# Side-chain replacements in a minibinder against quinone reductase

The starting design is a 94-residue minibinder that lays a five-stranded sheet across a helix and neighbouring loops of a quinone reductase from Pseudomonadota.

Target sequence: MTAVRPLKLVTLLGSLRKGSYNAAVARALPALAPDGVEVLALPSIRDLPLYDADVQAEGFPPAVIALADQIRAADGVLIVTPEYNYSLPGVLKNAIDWLSRVPEQPLAGKPVAIQTASMGVIGGARCQYHLRQVLVFLDCQVLNKPEVMIGAVQNKVDAQSGELTDEDTRKFLAGQLTSFAAFIRRVS

Starting design: GKINFRPFPYGGVSVIMKNEKGLIISLYLYKKSPKKNELEAFKLIQNGGEVSYFPIKIPDKDKKEYSEETMKKGKELLEKLAEKLKEKFNLKEI

In silico complex, binder last:
């Protein structure tokens, strides 16, 4: 029996494609979580329509309702995303746009941690700072340290299994999860 | 067991349930739905990437009028439905 209150974290994956390296990172997180921390995947953001106020006026799409309610139920959100064109993927921005419009906005006051993985050496660092700027409006509580930017990610995922196997990378992820859990308990 | 509803926008409640196979079923009761400004209940089913919407009929018909009695009946209906779904699909609340 653990001495700490259980935490439930959810992953918001910013990529859609099968074989995504960031999907491999997200899949690794449940096994890397410290005791008392459960990590669950949010539904894919693929089926969210483009944000449109005319669509919103007719009622929120079911996929938005499901996403928002699952974030609302979580103790914290892990955003795991590639960097497209020095920024966050359009599909992830679209999801954030929808979430910003729902009543009792689920990211307001919500602890958030960011992870990026890319084939380049910088590991998506430019994406992270754009994303942090976006999240200011959502009124998130974003973890500042440690940052997790996974460069050369193609060398850290086993080609046969598709899983994240690099031990140094797994160690950094586990460290951020531990820090994030402590952060959540401090600000919640 | 007893169903632990969470607060949901528009004075509503929700419960989210998942099994080990990744099936997610969630139940919602809106006190005033955003589209019709009336009481609404529905179920969302996610199996894989697609989310399906299924309205749930509330027995008493005055959907336009807020009523504590109608809200109570709606919650009782959703409790019974959630219990059946948990058993049928081996779901656990999340």
């Amino acid at each position: 029996m653990t001495a700490v209150r259980p935490l439930k974290l959810v992953t918001l994956l910013g990529s859609l494609r099968k074989g995504s390296y960031n999907a491999a990172v997200a899949r690794a997180l449940p096994a890397l979580a410290p005791d008392g921390v459960e990590v669950l995947a949010l539904p894919s953001i693929r089926d969210l329509p483009l944000y449109d106020a005319d669509v919103q006026a007719e009622g929120f799409p079911p996929a938005v309702i499901a996403l928002a309610d699952q974030i609302r139920a979580a103790d914290g959100v892990l955003i795991v995303t590639p960097e497209y064109n020095y920024s966050l993927p359009g599909v992830l921005k679209n999801a954030i746009d929808w979430l910003s419009r729902v009543p009792e906005q689920p990211l307001a006051g919500k602890p958030v941690a960011i992870q990026t993985a890319s084939m380049g050496v910088i590991g998506g660092a430019r994406c992270q700072y754009h994303l942090r700027q976006v999240l200011v409006f959502l009124d998130c509580q974003v973890l500042n340290k440690p940052e997790v930017m996974i460069g050369a990610v193609q060398n850290k995922v086993d080609a046969q299994s598709g899983e994240l196997t690099d031990e140094d990378t797994r160690k950094f992820l586990a460290g951020q999860l531990t820090s994030f859990a402590a952060f959540i308990r401090r600000v919640s | 067991g007893k169903i632990n509803f969470r607060p949901f926008p528009y004075g509503g409640v929700s419960v989210i349930m998942k099994n080990e196979k990744g099936l997610i079923i969630s139940l919602y009761l809106y006190k005033k739905s955003p589209k019709k400004n009336e009481l609404e209940a529905f179920k969302l089913i996610q199996n894989g990437g697609e989310v399906s919407y299924f309205p749930i009929k509330i027995p008493d018909k005055d959907k336009k009028e807020y009523s504590e009695e109608t809200m109570k009946k709606g919650k009782e209906l959703l409790e019974k439905l959630a219990e059946k779904l948990k058993e049928k699909f081996n779901l656990k609340e999340i």

All structures and outcomes here are computed predictions, and none has been checked by experiment.

The binder's F8, I16, Y28, F42, L44, V51 and Y53 cover the target helix from P62 to Q70, while its S14 and Y28 hydrogen-bond to target D69. To one side, a binder loop carrying P9 and Y10 reaches target P103. Each design is built on the running best, initially this one, and compared with it.

## Design 1: Q46T + G49N

Binder Q46 rests on target P43, and binder G49, in a loop, grazes target D47. Q46T + G49N likely disfavors complex formation strongly. The variant has no reliable placement on the target. Threonine shortens the reach of position 46 and asparagine restricts the loop more than glycine, so either could be responsible.

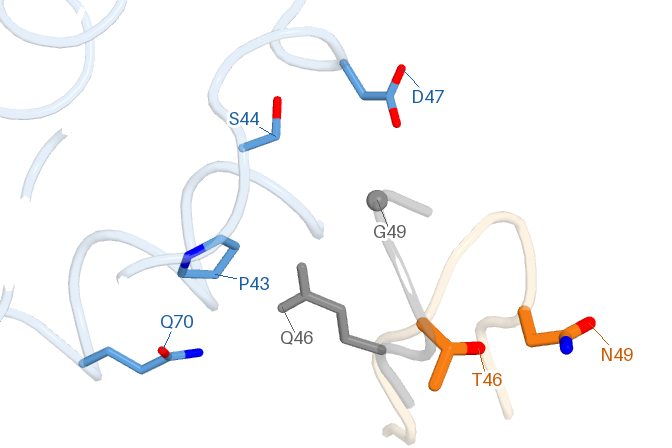
Q46T + G49N laid onto the earlier pose, with old side chains gray, new ones orange, and target P43, S44, D47 and Q70 blue. Here and below, any dashes link polar atoms that lie close in one sampled model; only those that persist from model to model count as bonds in the text.

## Design 2: Y28H + Q46Y

Binder Y28 lies against target I65 and hydrogen-bonds to D69, while binder Q46 meets target P43. What Y28H + Q46Y produces is much weaker predicted binding. No dependable pose emerges. Histidine may fall short of the helix, or tyrosine may crowd position 46.

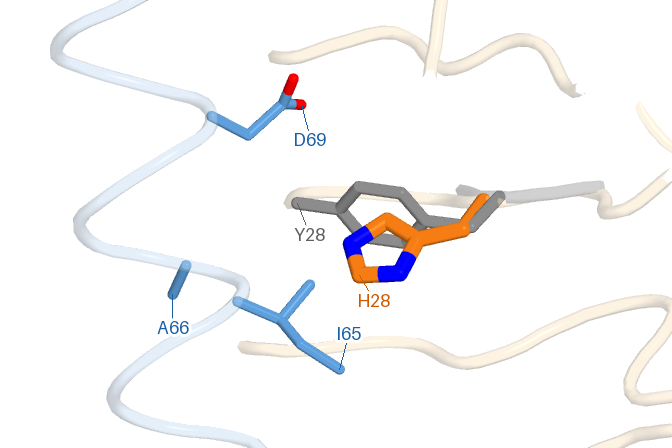
Y28H laid onto the earlier pose, beside target I65, A66 and D69.

## Design 3: P9R

Binder P9 nestles against target R72, P103 and E104. Following P9R, the binder is expected to bind much more weakly. The arginine only brushes P103 and the pose shifts. Binder R6 gains a salt bridge to target D69, but binder Y10, I16 and Y28 all lose packing. Proline's compact, rigid ring probably helps seat this loop.

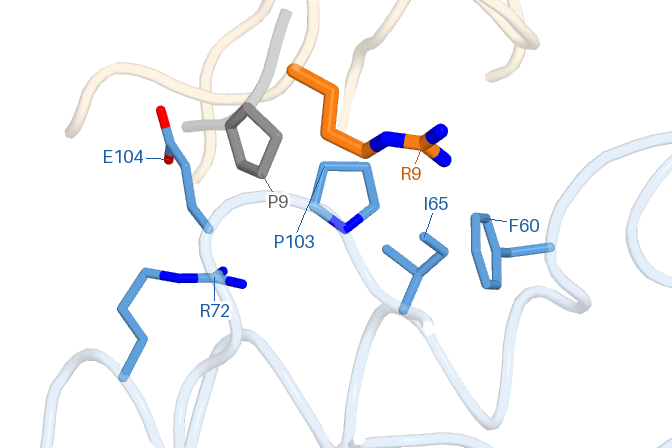
P9R among target F60, I65, R72, P103 and E104.

## Design 4: Q46I

Here binder Q46, the neighbour of target P43, is replaced alone. Q46I likely disfavors complex formation by a wide margin, and the binder's placement becomes uncertain. The contact with P43 does not by itself explain this. With threonine and tyrosine also appearing in poorer designs, the site may prefer a flexible, polar side chain.

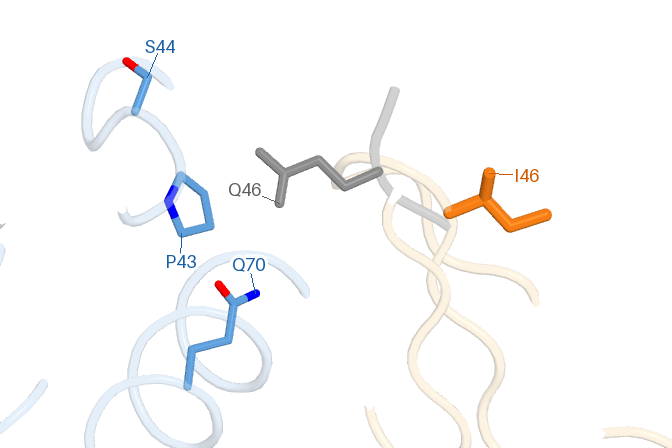
Q46I laid onto the earlier pose, near target P43, S44 and Q70.

## Design 5: I16M + V51E

Binder I16 touches target D69 and Q70, and binder V51 sits on target P62, A63 and A66. What I16M + V51E produces is far weaker modelled binding, without a trustworthy pose. A glutamate on that nonpolar patch is a plausible cause, although the methionine may contribute.

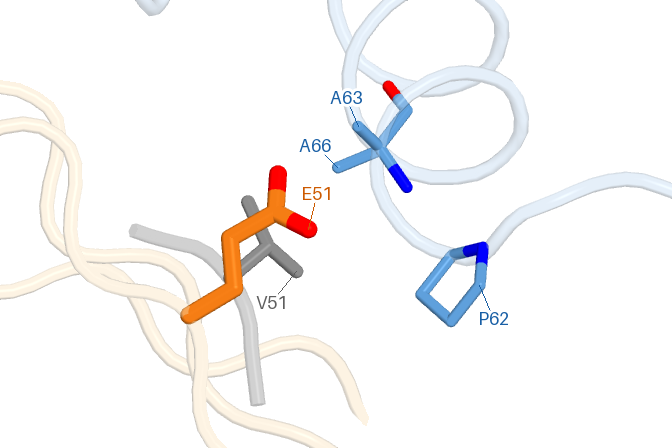
V51E laid onto the earlier pose, against target P62, A63 and A66.

## Design 6: F42V + Y53V

The rings of binder F42 and Y53 cover target I65 and P62, respectively. Following F42V + Y53V, the binder is predicted to bind far more weakly. It finds no convincing position, perhaps because valines are too short to span the gap between sheet and helix.

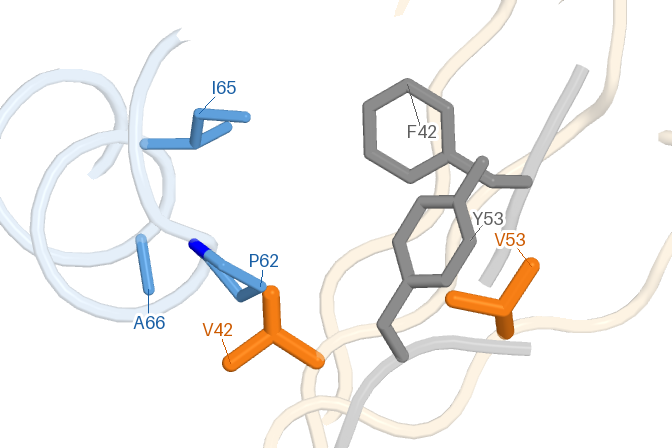
F42V + Y53V laid onto the earlier pose, facing target P62, I65 and A66.

## Design 7: I16K + K18I

Binder I16 leans on target D69 and Q70, whereas binder K18 just reaches target L40. I16K + K18I likely works heavily against complex formation. The pose is too uncertain to show new contacts, but partly burying a charge at position 16 could be costly.

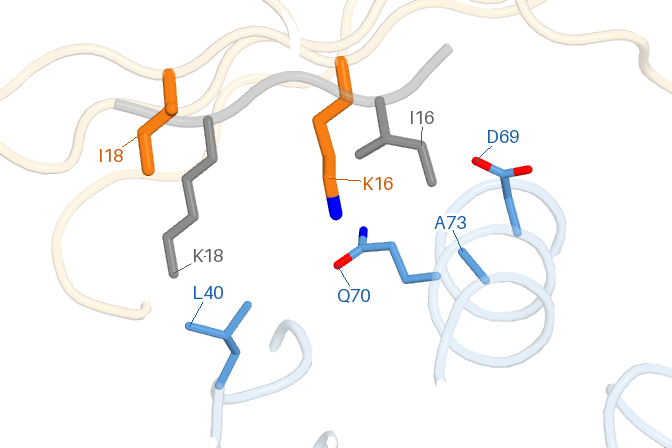
I16K + K18I with target L40, D69, Q70 and A73.

## Design 8: F8Y + V51Y

In the starting design, still the running best, F8 contacts target I65 and D69, and V51 contacts target P62, A63 and A66. What F8Y + V51Y produces is much tighter predicted binding, and this design becomes the running best.

Y8 keeps the partners of F8, but Y51 lies on the target loop at S44 and D47 and hydrogen-bonds to D47. As the pose shifts, binder R6 forms a salt bridge with target D69, binder Y28 gives up its hydrogen bond to D69 and meets target A66, and binder K36 reaches target E58. Tyrosine's length and hydroxyl may supply a new anchor at position 51, though neither replacement can take the credit alone.

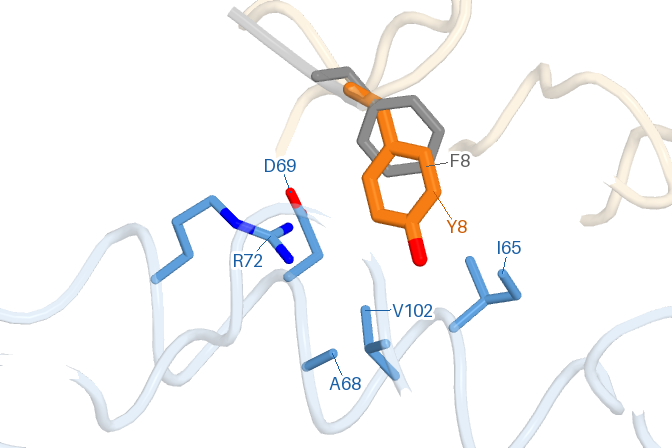
F8Y beside target I65, A68, D69, R72 and V102.

## Design 9: Y8E + K18R

Binder Y8 rests on target I65 and D69. Binder K18 now pairs with target E38 and lies along L40. Following Y8E + K18R, the binder is expected to bind more weakly. R18 preserves the lysine's contacts, but E8 brings a negative charge close to target D69, and binder R6 loses its salt bridge. Repulsion between the carboxylates is the likely reason.

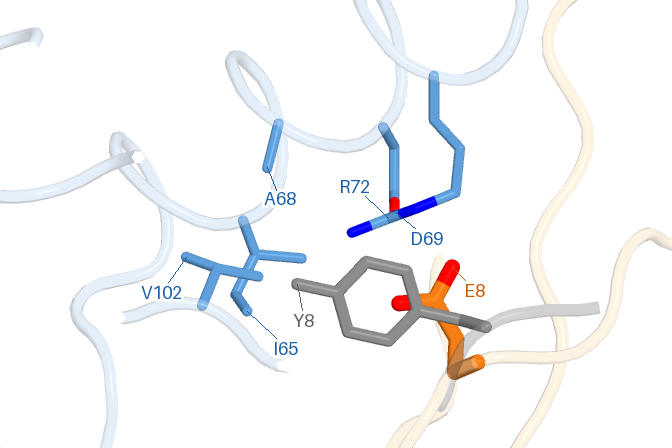
Y8E beside target I65, A68, D69, R72 and V102.

## Design 10: P9Q + Y51N

Binder P9 touches target P103 and E104, and binder Y51 engages target S44 and D47. P9Q + Y51N likely leaves complex formation about the same, and the pair is not kept. Q9 still meets P103, while N51 touches target P43 and hydrogen-bonds to D47 and the S44 backbone. Hydrogen bonding may therefore matter more than a ring at position 51, unless the replacements offset each other.

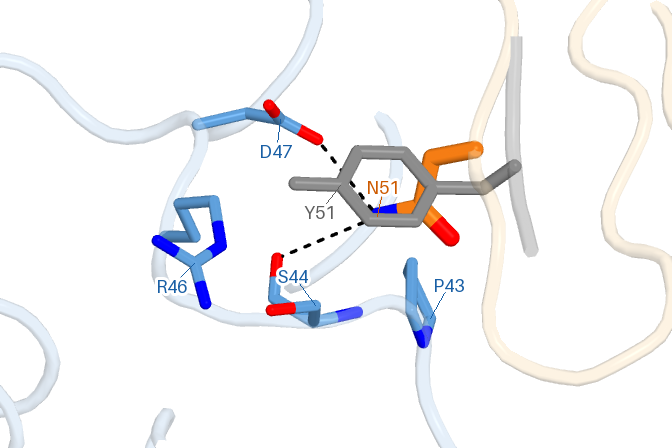
Y51N with target P43, S44, R46 and D47.

## Design 11: I24F

Binder I24, on the third strand, has no lasting contact with the target. What I24F produces is much weaker computed binding. F24 reaches target L40, and some other contacts form, but binder F42, L44 and Y51 lose their packing against target A66, P43 and S44, respectively. The larger ring may tilt the sheet, so that a local gain spoils the fit elsewhere.

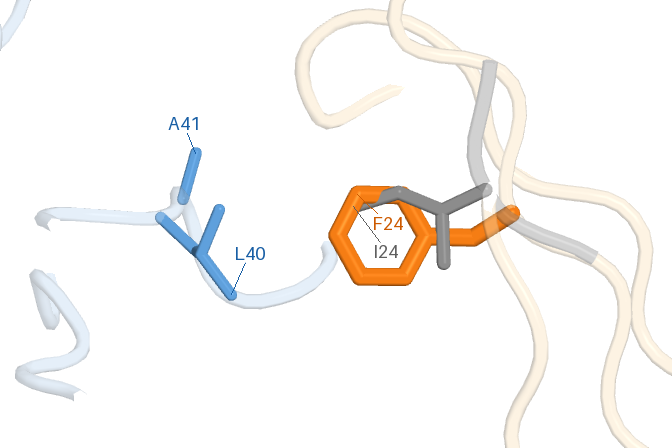
I24F next to target L40 and A41.

## Design 12: R6A + F42W

Binder R6 pairs with target D69 and touches A73, while binder F42 spans target P62, I65 and A66. Following R6A + F42W, the binder is predicted to bind much more weakly. A6 makes no stable contact, and W42 retains only P62. Both the missing salt bridge and the poorer fit of the bulky indole could matter.

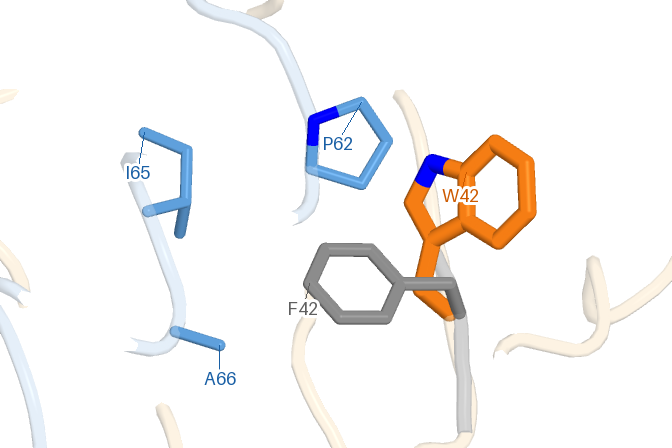
F42W against target P62, I65 and A66.

## Design 13: R6V + P9E

Binder R6, the partner of target D69, now changes together with binder P9, which contacts target P103 and E104. R6V + P9E likely disfavors complex formation. V6 only skims D69, and E9 scarcely reaches P103. Valine cannot form the salt bridge, and glutamate may be unwelcome near target E104, but their effects cannot be separated.

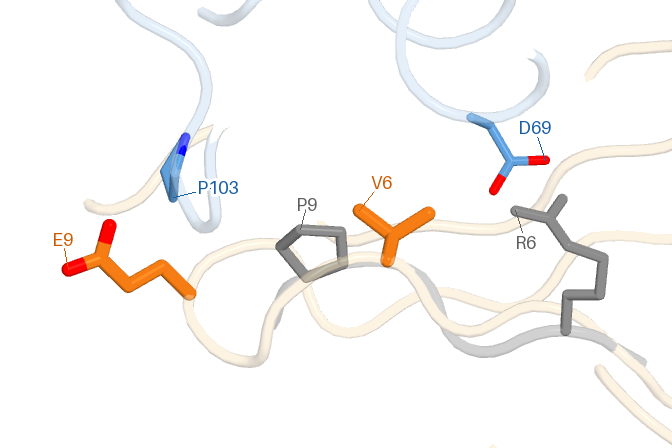
R6V + P9E near target D69 and P103, with the old binder laid onto the new pose.

## Design 14: Y8I

Binder Y8 lies over target I65 and D69. What Y8I produces is tighter predicted binding, making this the running best. I8 touches only D69, and a few contacts elsewhere lapse. However, binder Y10 gains target F60, binder Y51 gains target P43, and binder G49 forms a backbone hydrogen bond with target S44. The smaller side chain may let the sheet settle. The same gains accompany E8 in design 9, which suggests that position 8 must also avoid a negative charge.

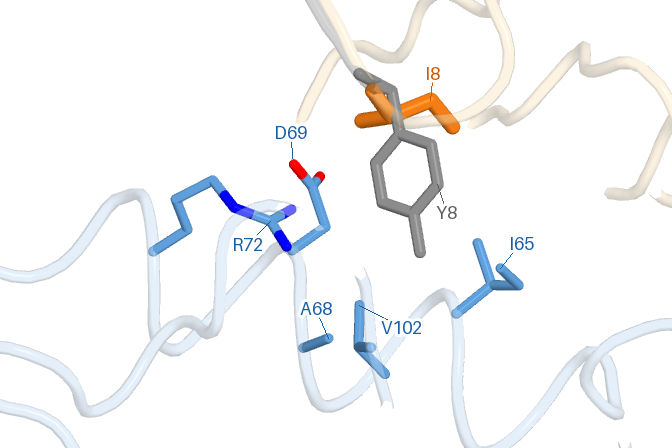
Y8I beside target I65, A68, D69, R72 and V102.

## Design 15: I16K + K18H

Binder I16 rests on target Q70, and binder K18 contacts target E38 and L40. Following I16K + K18H, the binder is expected to bind far more weakly. K16 hydrogen-bonds to Q70, but H18 hardly reaches E38. Binder I24, which touches target L40 in the running best, loses that contact, and the backbone bond from binder G49 disappears. The new hydrogen bond may not repay the cost of stripping water from a lysine.

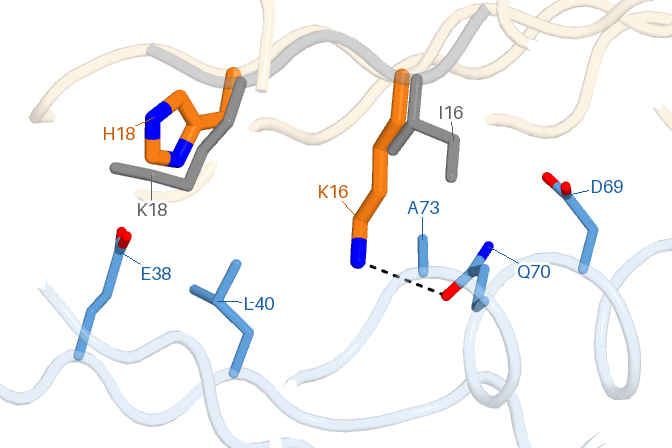
I16K + K18H with target E38, L40, D69, Q70 and A73.

## Design 16: K18I

Binder K18, with its salt bridge to target E38 and packing against L40, is replaced alone. K18I likely leaves complex formation essentially unaffected, so the running best stands. I18 keeps the L40 contact, and the salt bridge appears dispensable. This points to I16K as the likelier problem in designs 7 and 15, although it is never tested alone.

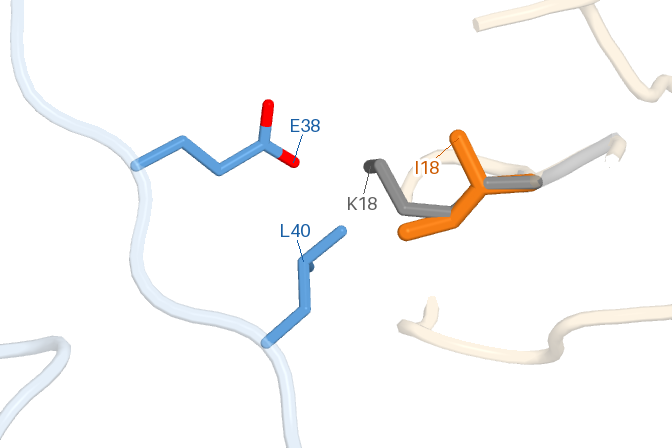
K18I next to target E38 and L40.

## What this target wants from a binder

The best design overall is design 14. It differs from the start by F8I + V51Y and is predicted to bind much more tightly, in a confidently modelled pose.

Final sequence: GKINFRPIPYGGVSVIMKNEKGLIISLYLYKKSPKKNELEAFKLIQNGGEYSYFPIKIPDKDKKEYSEETMKKGKELLEKLAEKLKEKFNLKEI

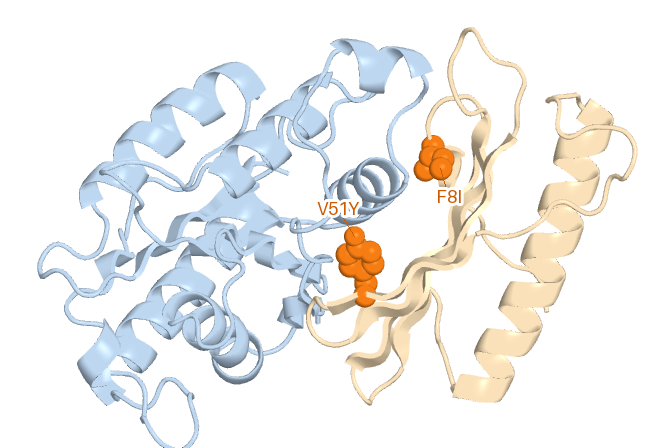
The final complex, with the target pale blue, the binder pale orange and the side chains changed by F8I + V51Y as orange spheres.

The predictions favor a sheet that covers target P62, I65 and A66 with aromatic side chains, here binder Y28, Y30, F42 and Y53. Around target D69 and Q70, they favor arginine at binder position 6, a hydrogen-bonding serine at 14, and medium-sized nonpolar residues at 8 and 16. The target loop from P43 to D47 suits glutamine at binder position 46, a backbone hydrogen bond from G49, and a hydrogen-bond donor such as tyrosine, or possibly asparagine, at 51. Binder P9 and Y10 cover target P103, while binder position 18 accepts lysine or isoleucine.

Single replacements argue against arginine at binder position 9, phenylalanine at 24 and isoleucine at 46. With less certainty, because the evidence comes from pairs, the predictions also disfavor glutamate at 8, 9 or 51, lysine at 16, removing R6, and shrinking the aromatic side chains that face the helix.